Biochemist: The target is a bacterial heme-binding protein: MHMRPHLNEIDIILMCEAARRCAEANSWSVTIAIVDEGGALLRLERMDGTGSATSEIAIGKAKMAAISRRKSKDMEERIAERPVFLKLSYGLPIQGGLPIMVEKWCLGGIGVSGVQSHQDESIAQAALDALLSNAETISAILPAKAL

The starting minibinder is: PTIAERIEAAGAKKDPGEGLSLVHKTMQWLRENPDVSEKERREIVAAVERIAAEKGKDDAFLARLFAEILASN

Predicted starting complex, target first:
Amino acid sequence: MHMRPHLNEIDIILMCEAARRCAEANSWSVTIAIVDEGGALLRLERMDGTGSATSEIAIGKAKMAAISRRKSKDMEERIAERPVFLKLSYGLPIQGGLPIMVEKWCLGGIGVSGVQSHQDESIAQAALDALLSNAETISAILPAKAL
Amino acid sequence: PTIAERIEAAGAKKDPGEGLSLVHKTMQWLRENPDVSEKERREIVAAVERIAAEKGKDDAFLARLFAEILASN
């Protein structure tokens, strides 16, 4: 048995805020799904004007990324090259899902659906960038030991 | 500037999620640094309480966050 980090509610709020800001800045309406490291759903946010089918698609992309620990686009490309890998798909292998990697750990996955696949991925990347940038900012404020 | 002053300045510029993340990590840091003087601890707690009050929008969520802050004292 060993300890590992997990996403908490605040991490999820921070990522969803950043994803929503990115979508809004581009006038895109999307669904954002965040799953844990095993692919279990943690949060689903569907923006107004986004079709209901996007919910399962976003979840599938997030799940693919979390379980494979790779971009969902990477599995999409592998399957196009070798279709037998469809048998190993653990979610939806379509671009728009990213693993939530912090240091050596995969904490889960984020998936986005509602616009073109590369735009979906850019929204997911904005959420990851916010999570990692916030961690760096906090490290700069809080010293390793009290002064 | 003091740790509390740095926290307050940084928190003022953050979106709600980022501000609440700062609050949570600060309380975790206080738990991991018991050697902090009582005066400095009080100043840091006061700073994070102000940030949490400003950035929180859900009474149930704020109640959970404040419970975590108090438990970390």

Structural biologist: All structures and binding changes here are computational predictions, not experimental observations.

Biochemist: Is N33I/F61K in the binder favourable or unfavourable for binding?

Structural biologist: Unfavourable, by prediction. It makes loop position 33 hydrophobic and trades an aromatic ring in helix 4 for a charge. Neither the start nor the mutant is placed reliably on the target, so contacts cannot explain the result.

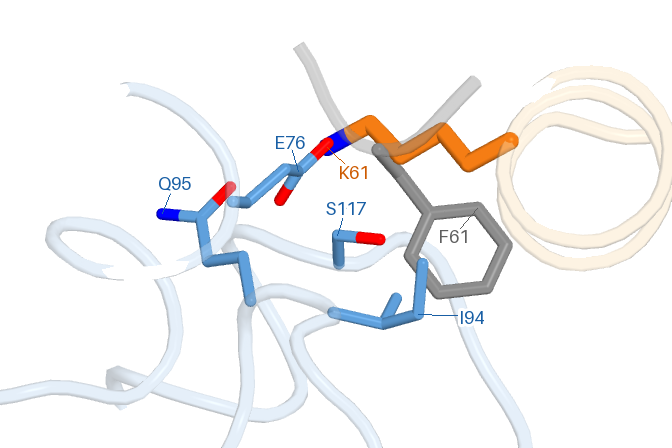
F61K near target E76, I94, Q95 and S117, with the old binder overlaid on the new pose, the old side chain gray, the new orange and target residues blue. Each close-up shows one of several predicted models, with close polar atoms joined by dashes; the discussion ignores those that don't recur across predictions.

Biochemist: Does W29I/N33L retain less affinity than the start?

Structural biologist: Yes, it is predicted to retain less. Aliphatic side chains replace a tryptophan in helix 2 and the loop asparagine, and the binding mode stays uncertain.

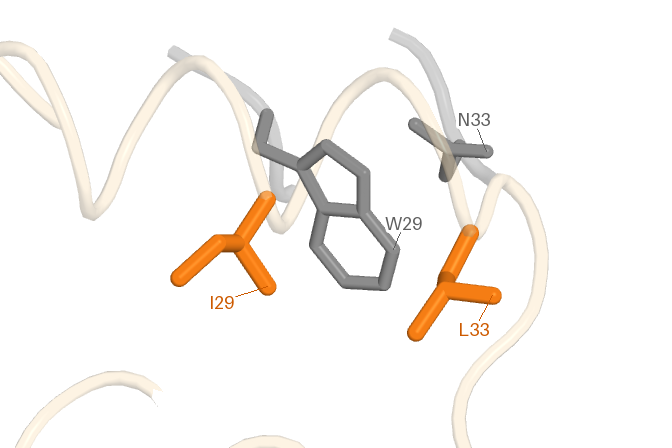
W29I/N33L, with the old binder overlaid on the new pose and no target residue close enough to draw.

Biochemist: Would A10L/L20M improve, impair or maintain binding?

Structural biologist: It is expected to impair it. Helix 1 gains bulk and helix 2 a more flexible side chain, but there is no dependable interface to interpret.

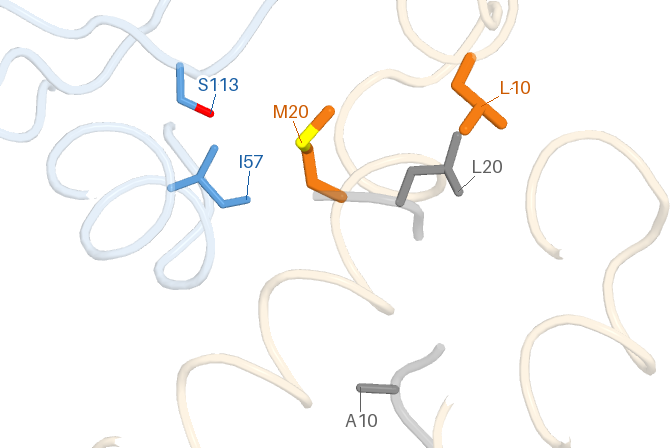
A10L/L20M near target I57 and S113, with the old binder overlaid on the new pose.

Biochemist: How does I7M/K14R affect the bound state?

Structural biologist: The modelled bound state is destabilised. Both replacements are conservative, keeping helix 1 hydrophobic at position 7 and the following loop positive at 14. The docking remains unresolved.

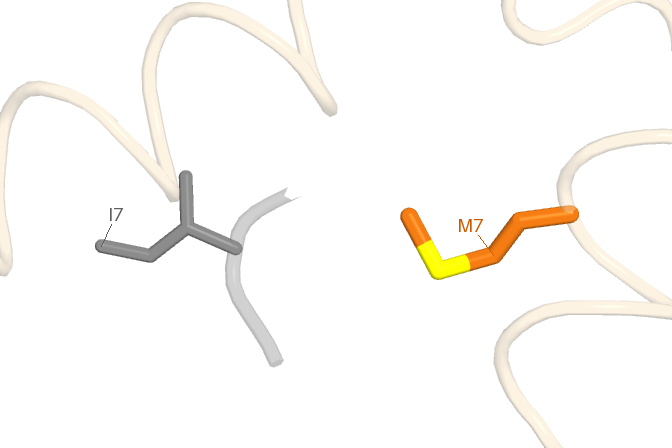
I7M, with the old binder superimposed on the new pose.

Biochemist: Does R6F/W29Q lose or gain affinity relative to the start?

Structural biologist: It loses predicted affinity. Helix 1 exchanges a charge for a ring, and helix 2 a ring for an amide, with no trustworthy contacts to say which matters.

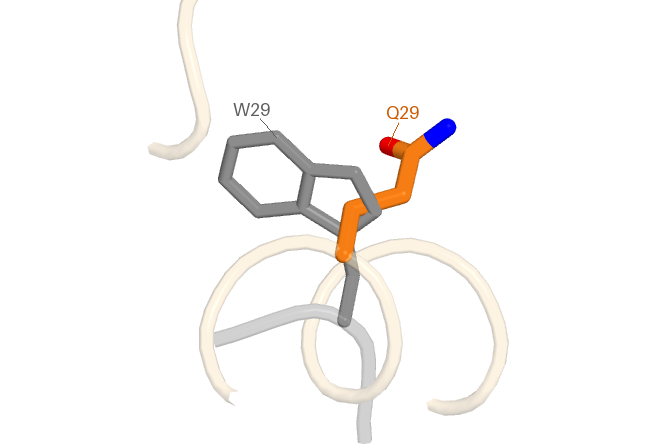
W29Q, with the old binder laid over the new pose.

Biochemist: Does the S21L mutant gain or lose affinity, and why?

Structural biologist: Computed affinity falls. Leucine replaces a small hydroxyl-bearing side chain in helix 2, but the binder's placement is too uncertain to supply a reason.

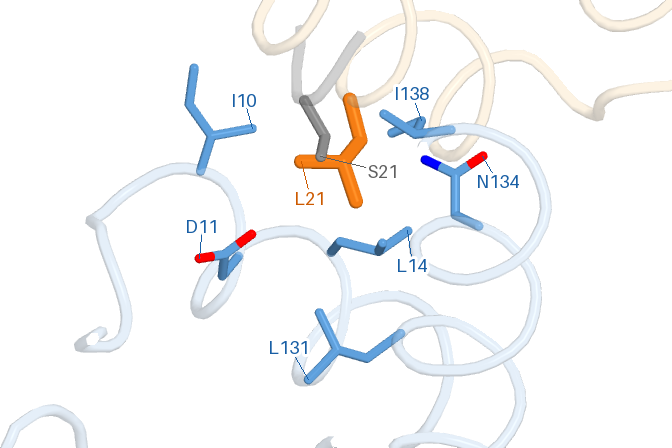
S21L with target I10, D11, L14, L131, N134 and I138.

Biochemist: Is W29V favourable or unfavourable?

Structural biologist: Unfavourable in the model. This isolates a change at the helix 2 tryptophan and suggests its large ring is useful, although there is no reliable geometry to show how.

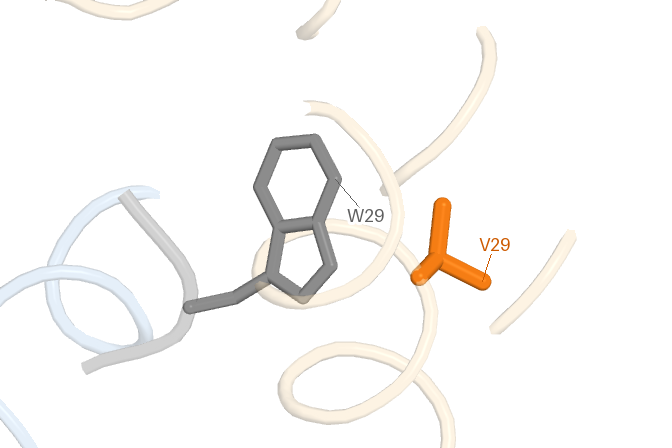
W29V, with the old binder aligned to the new pose.

Biochemist: Does H24S/T26W retain less affinity than the start?

Structural biologist: Yes, less is predicted. Helix 2 loses a ring at one position and gains a larger one nearby, still without settling convincingly onto the target.

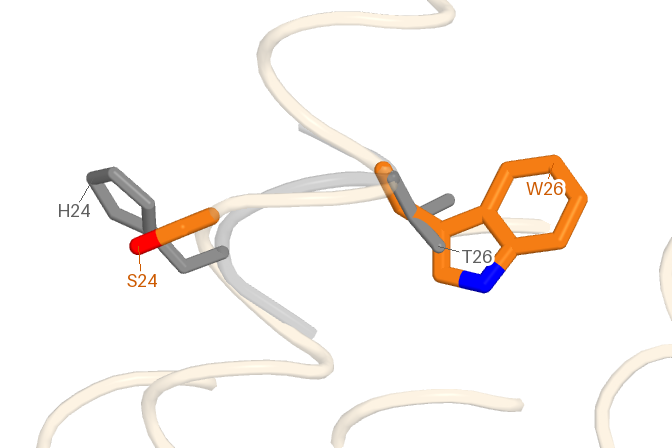
H24S/T26W, with the old binder overlaid on the new pose.

Biochemist: Would I7V/L62I improve, impair or maintain binding?

Structural biologist: It likely impairs binding, according to the model. These modest changes reshape hydrophobic side chains in helices 1 and 4, with no credible contacts to explain the loss. The start remains the best design so far.

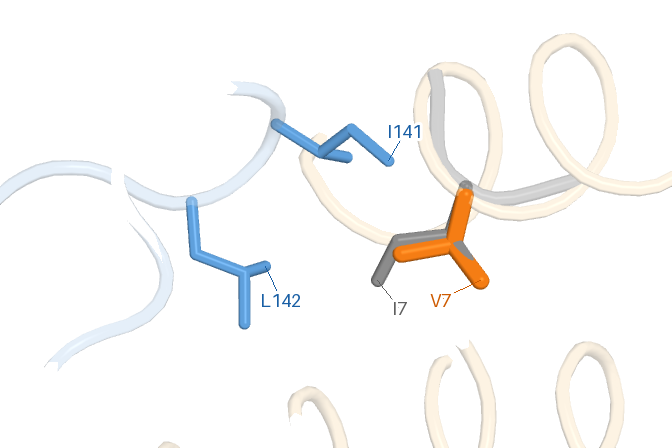
I7V near target I141 and L142, with the old binder overlaid on the new pose.

Biochemist: How would you characterise the impact of L65K on the bound state?

Structural biologist: The predicted bound state is greatly stabilised. The binder now has a well-defined placement, with K65 in helix 4 forming a salt bridge to target E9. Leucine cannot pair with a carboxylate, so the new charge plausibly helps orient the binder. L65K is carried forward.

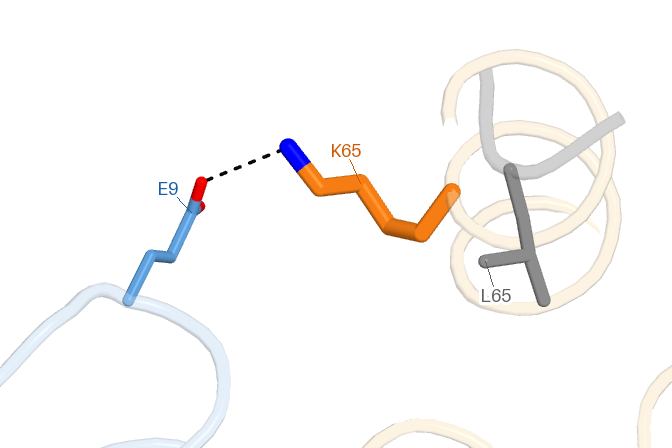
L65K and target E9, with the old binder overlaid on the new pose.

Biochemist: Does adding R6M/K25F lose or gain affinity?

Structural biologist: It loses affinity in the prediction. Binder position 6 still rests against target I141, and 25 against target I138, but both shed a positive charge. Binder K14 and P16 pick up contacts with target T137 and E17, respectively, while binder I7 loses target L142 and binder L22 loses target I138. The lost hydrophobic packing may outweigh the gains.

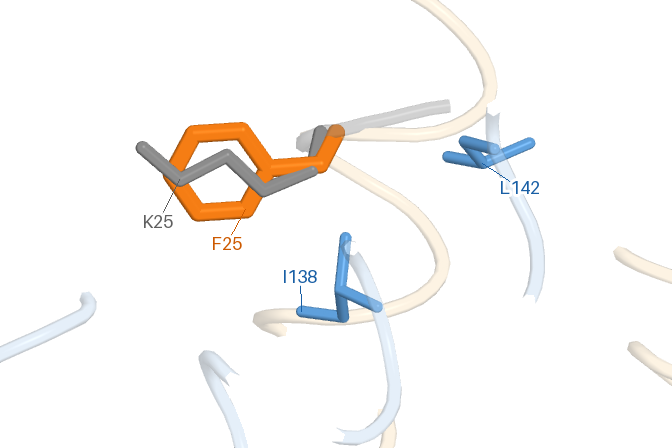
K25F with target I138 and L142.

Biochemist: Does L20F/V36M gain or lose affinity against the best design so far?

Structural biologist: It loses a great deal of predicted affinity. Binder L20 in helix 2 sits against target I10, whereas loop residue V36 only grazes target A146. The mutant no longer docks reliably. Phenylalanine may be too bulky at position 20, but the methionine could also contribute.

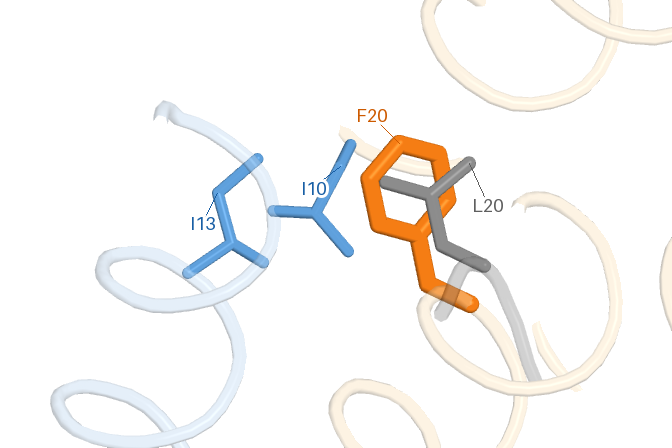
L20F with target I10 and I13.

Biochemist: Is D15T/K65L favourable or unfavourable?

Structural biologist: Neither; it looks neutral in the model. Binder loop residue D15 forms a salt bridge with target R21 but lies near the like charge of target E17. Threonine hydrogen-bonds to E17 and packs against both. Meanwhile, leucine at 65 gives up the salt bridge and only brushes target E9 and I13, and binder F61 loses contact with that I13.

Since L65K helped so much alone, D15T may be compensating for its reversal. The best design so far keeps D15 and K65.

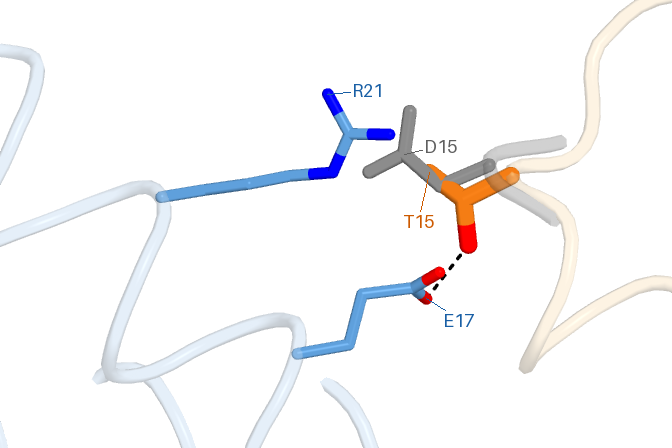
D15T with target E17 and R21.

Biochemist: Does G17N retain less affinity than the best design so far?

Structural biologist: Yes, far less by prediction. Binder G17 in helix 2 makes a backbone hydrogen bond to target E17. Asparagine instead leans on target I13, suggesting that a side chain here blocks the close approach glycine allows. Binder D15 is no longer near the target's E17 charge, but that does not rescue the mutant.

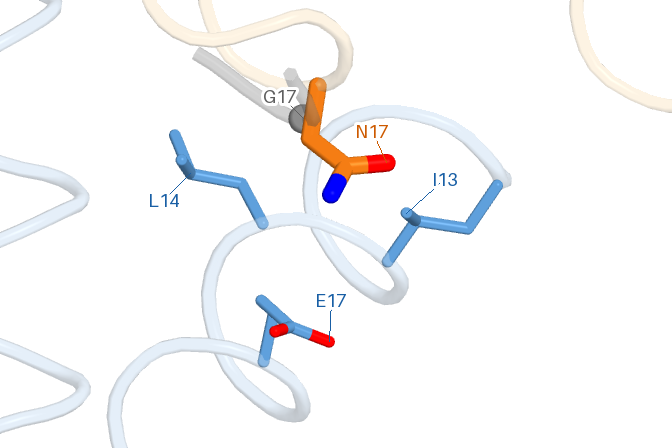
G17N with target I13, L14 and E17.

Biochemist: Would N33G improve, impair or maintain binding?

Structural biologist: It is expected to maintain it. Binder N33 touches target A146 and hydrogen-bonds to its backbone, while glycine just skims target K145. These loop contacts near the target's chain end seem to contribute little. The replacement is not kept.

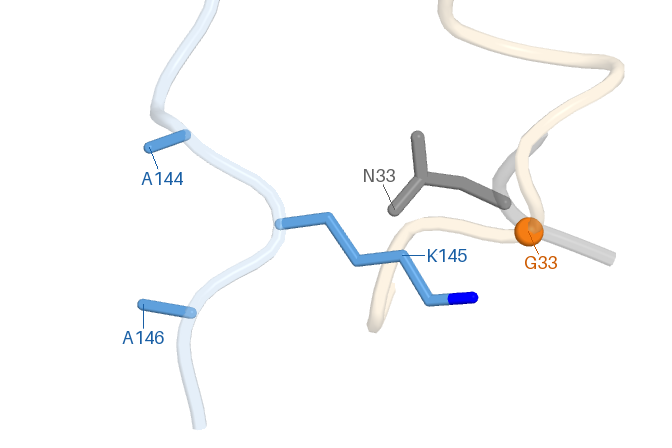
N33G with target A144, K145 and A146.

Biochemist: What does S21F/L62M do to the bound state?

Structural biologist: It strongly stabilises the modelled complex. Binder S21 offers a hydrogen bond to target N134, whereas F21 nestles among target I10, L14, L131, N134, A135 and I138. Binder M62 packs against target I13, which leucine hardly reached. Binder E18 gains a hydrogen bond to target N134, although binder I3 and I7 lose target P143 and L142, respectively.

Filling that largely hydrophobic patch between target helices is a plausible explanation. However, S21L hurt in the starting background, so ring shape or an already oriented binder may matter, and M62's share is not isolated. Both replacements are carried forward.

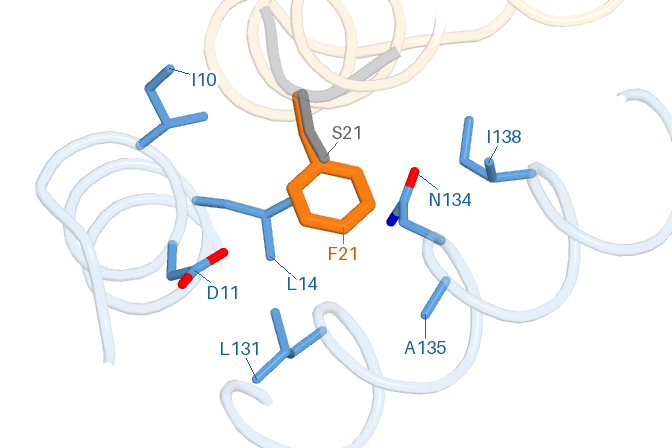
S21F with target I10, D11, L14, L131, N134, A135 and I138.

Biochemist: Does N33I/F61L lose or gain affinity relative to that design?

Structural biologist: Computed affinity drops sharply. Beforehand, binder N33 only grazes target K145, while binder F61 lies against target I13; afterwards, the docking is uncertain. Position 33 tolerated glycine, which points towards the lost ring at 61, but a penalty from isoleucine cannot be excluded.

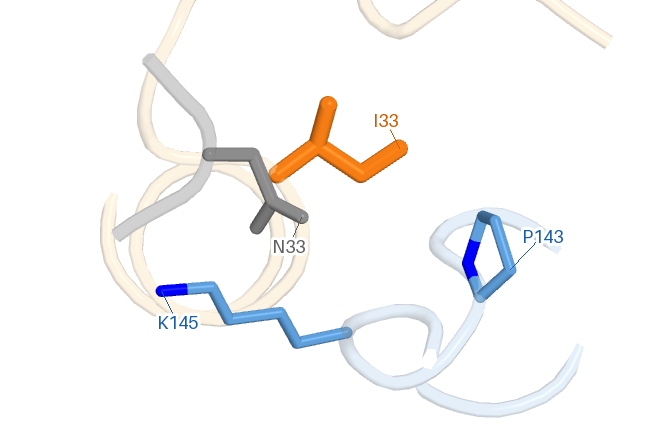
N33I near target P143 and K145, with the mutant overlaid on the earlier design's pose.

Biochemist: Does D15T/I69V gain or lose affinity against the best design so far?

Structural biologist: It gains predicted affinity. Binder T15 gives up the salt bridge to target R21 but still touches it, and a hydrogen bond to target E17 replaces the like-charge pairing. In helix 4, V69 scarcely reaches target I10, which isoleucine packed against, while binder K65 adds packing against target E9. Relief of repulsion would fit both this result and D15T/K65L, though D15T never appears alone. Both replacements are kept.

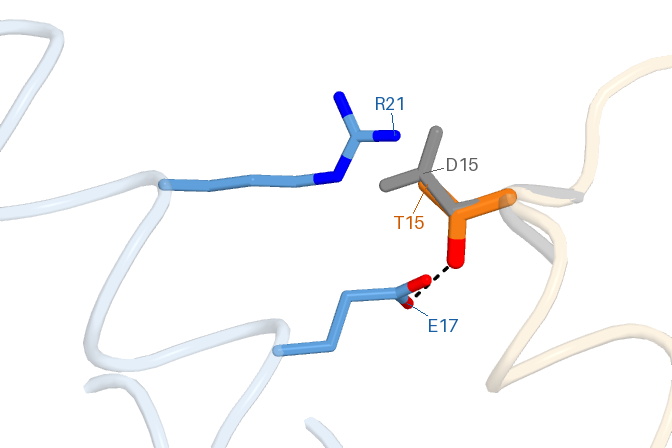
D15T beside target E17 and R21.

Biochemist: Is E18F favourable or unfavourable for binding?

Structural biologist: Strongly unfavourable, by prediction. Binder E18 in helix 2 lies against target L14 and N134 and hydrogen-bonds to the latter. Phenylalanine contacts target N134 and I138 but cannot make that bond. Binder R6 also loses its hydrogen bond to the backbone of target A140, while binder I3 regains target P143. The new packing seems a poor substitute for those polar interactions.

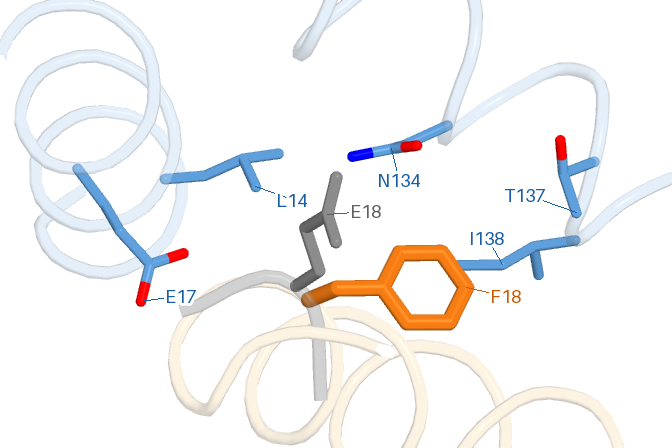
E18F with target L14, E17, N134, T137 and I138.

Biochemist: Which design ranks highest overall?

Structural biologist: The D15T/S21F/L62M/L65K/I69V mutant, which has a confidently modelled interface and is predicted to bind far better than the start: PTIAERIEAAGAKKTPGEGLFLVHKTMQWLRENPDVSEKERREIVAAVERIAAEKGKDDAFMARKFAEVLASN

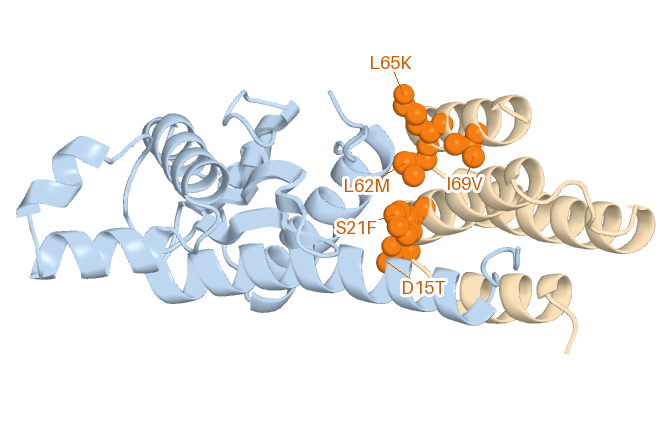
The whole final complex, with the target pale blue, the binder pale orange and side chains that differ from the start as orange spheres.

Biochemist: What does this target want from a binder?

Structural biologist: The predictions favour a hydrophobic centre with well-matched polar edges. On binder helix 2, an aromatic F21 fills the patch around target I10, L14, L131 and I138. Binder L20 and H24 flank it against target I10, binder L22 and K25 meet target I138, and the large ring of binder W29 covers target L142 and P143. From helix 4, the nonpolar F61 and M62 cover target I13.

Around that centre, they favour a positive side chain at binder 65 for target E9, a small neutral hydrogen-bonding residue at 15 and glycine at 17 for target E17, and a hydrogen-bonding glutamate at 18 for target N134. Binder R6 adds a bond to the backbone of target A140.

They argue against asparagine at binder 17, phenylalanine at 18 and shrinking W29. Less certainly, because those replacements come in pairs, they also discourage extra bulk at 20, losing the ring at 61 and leaving a negative charge beside target E17.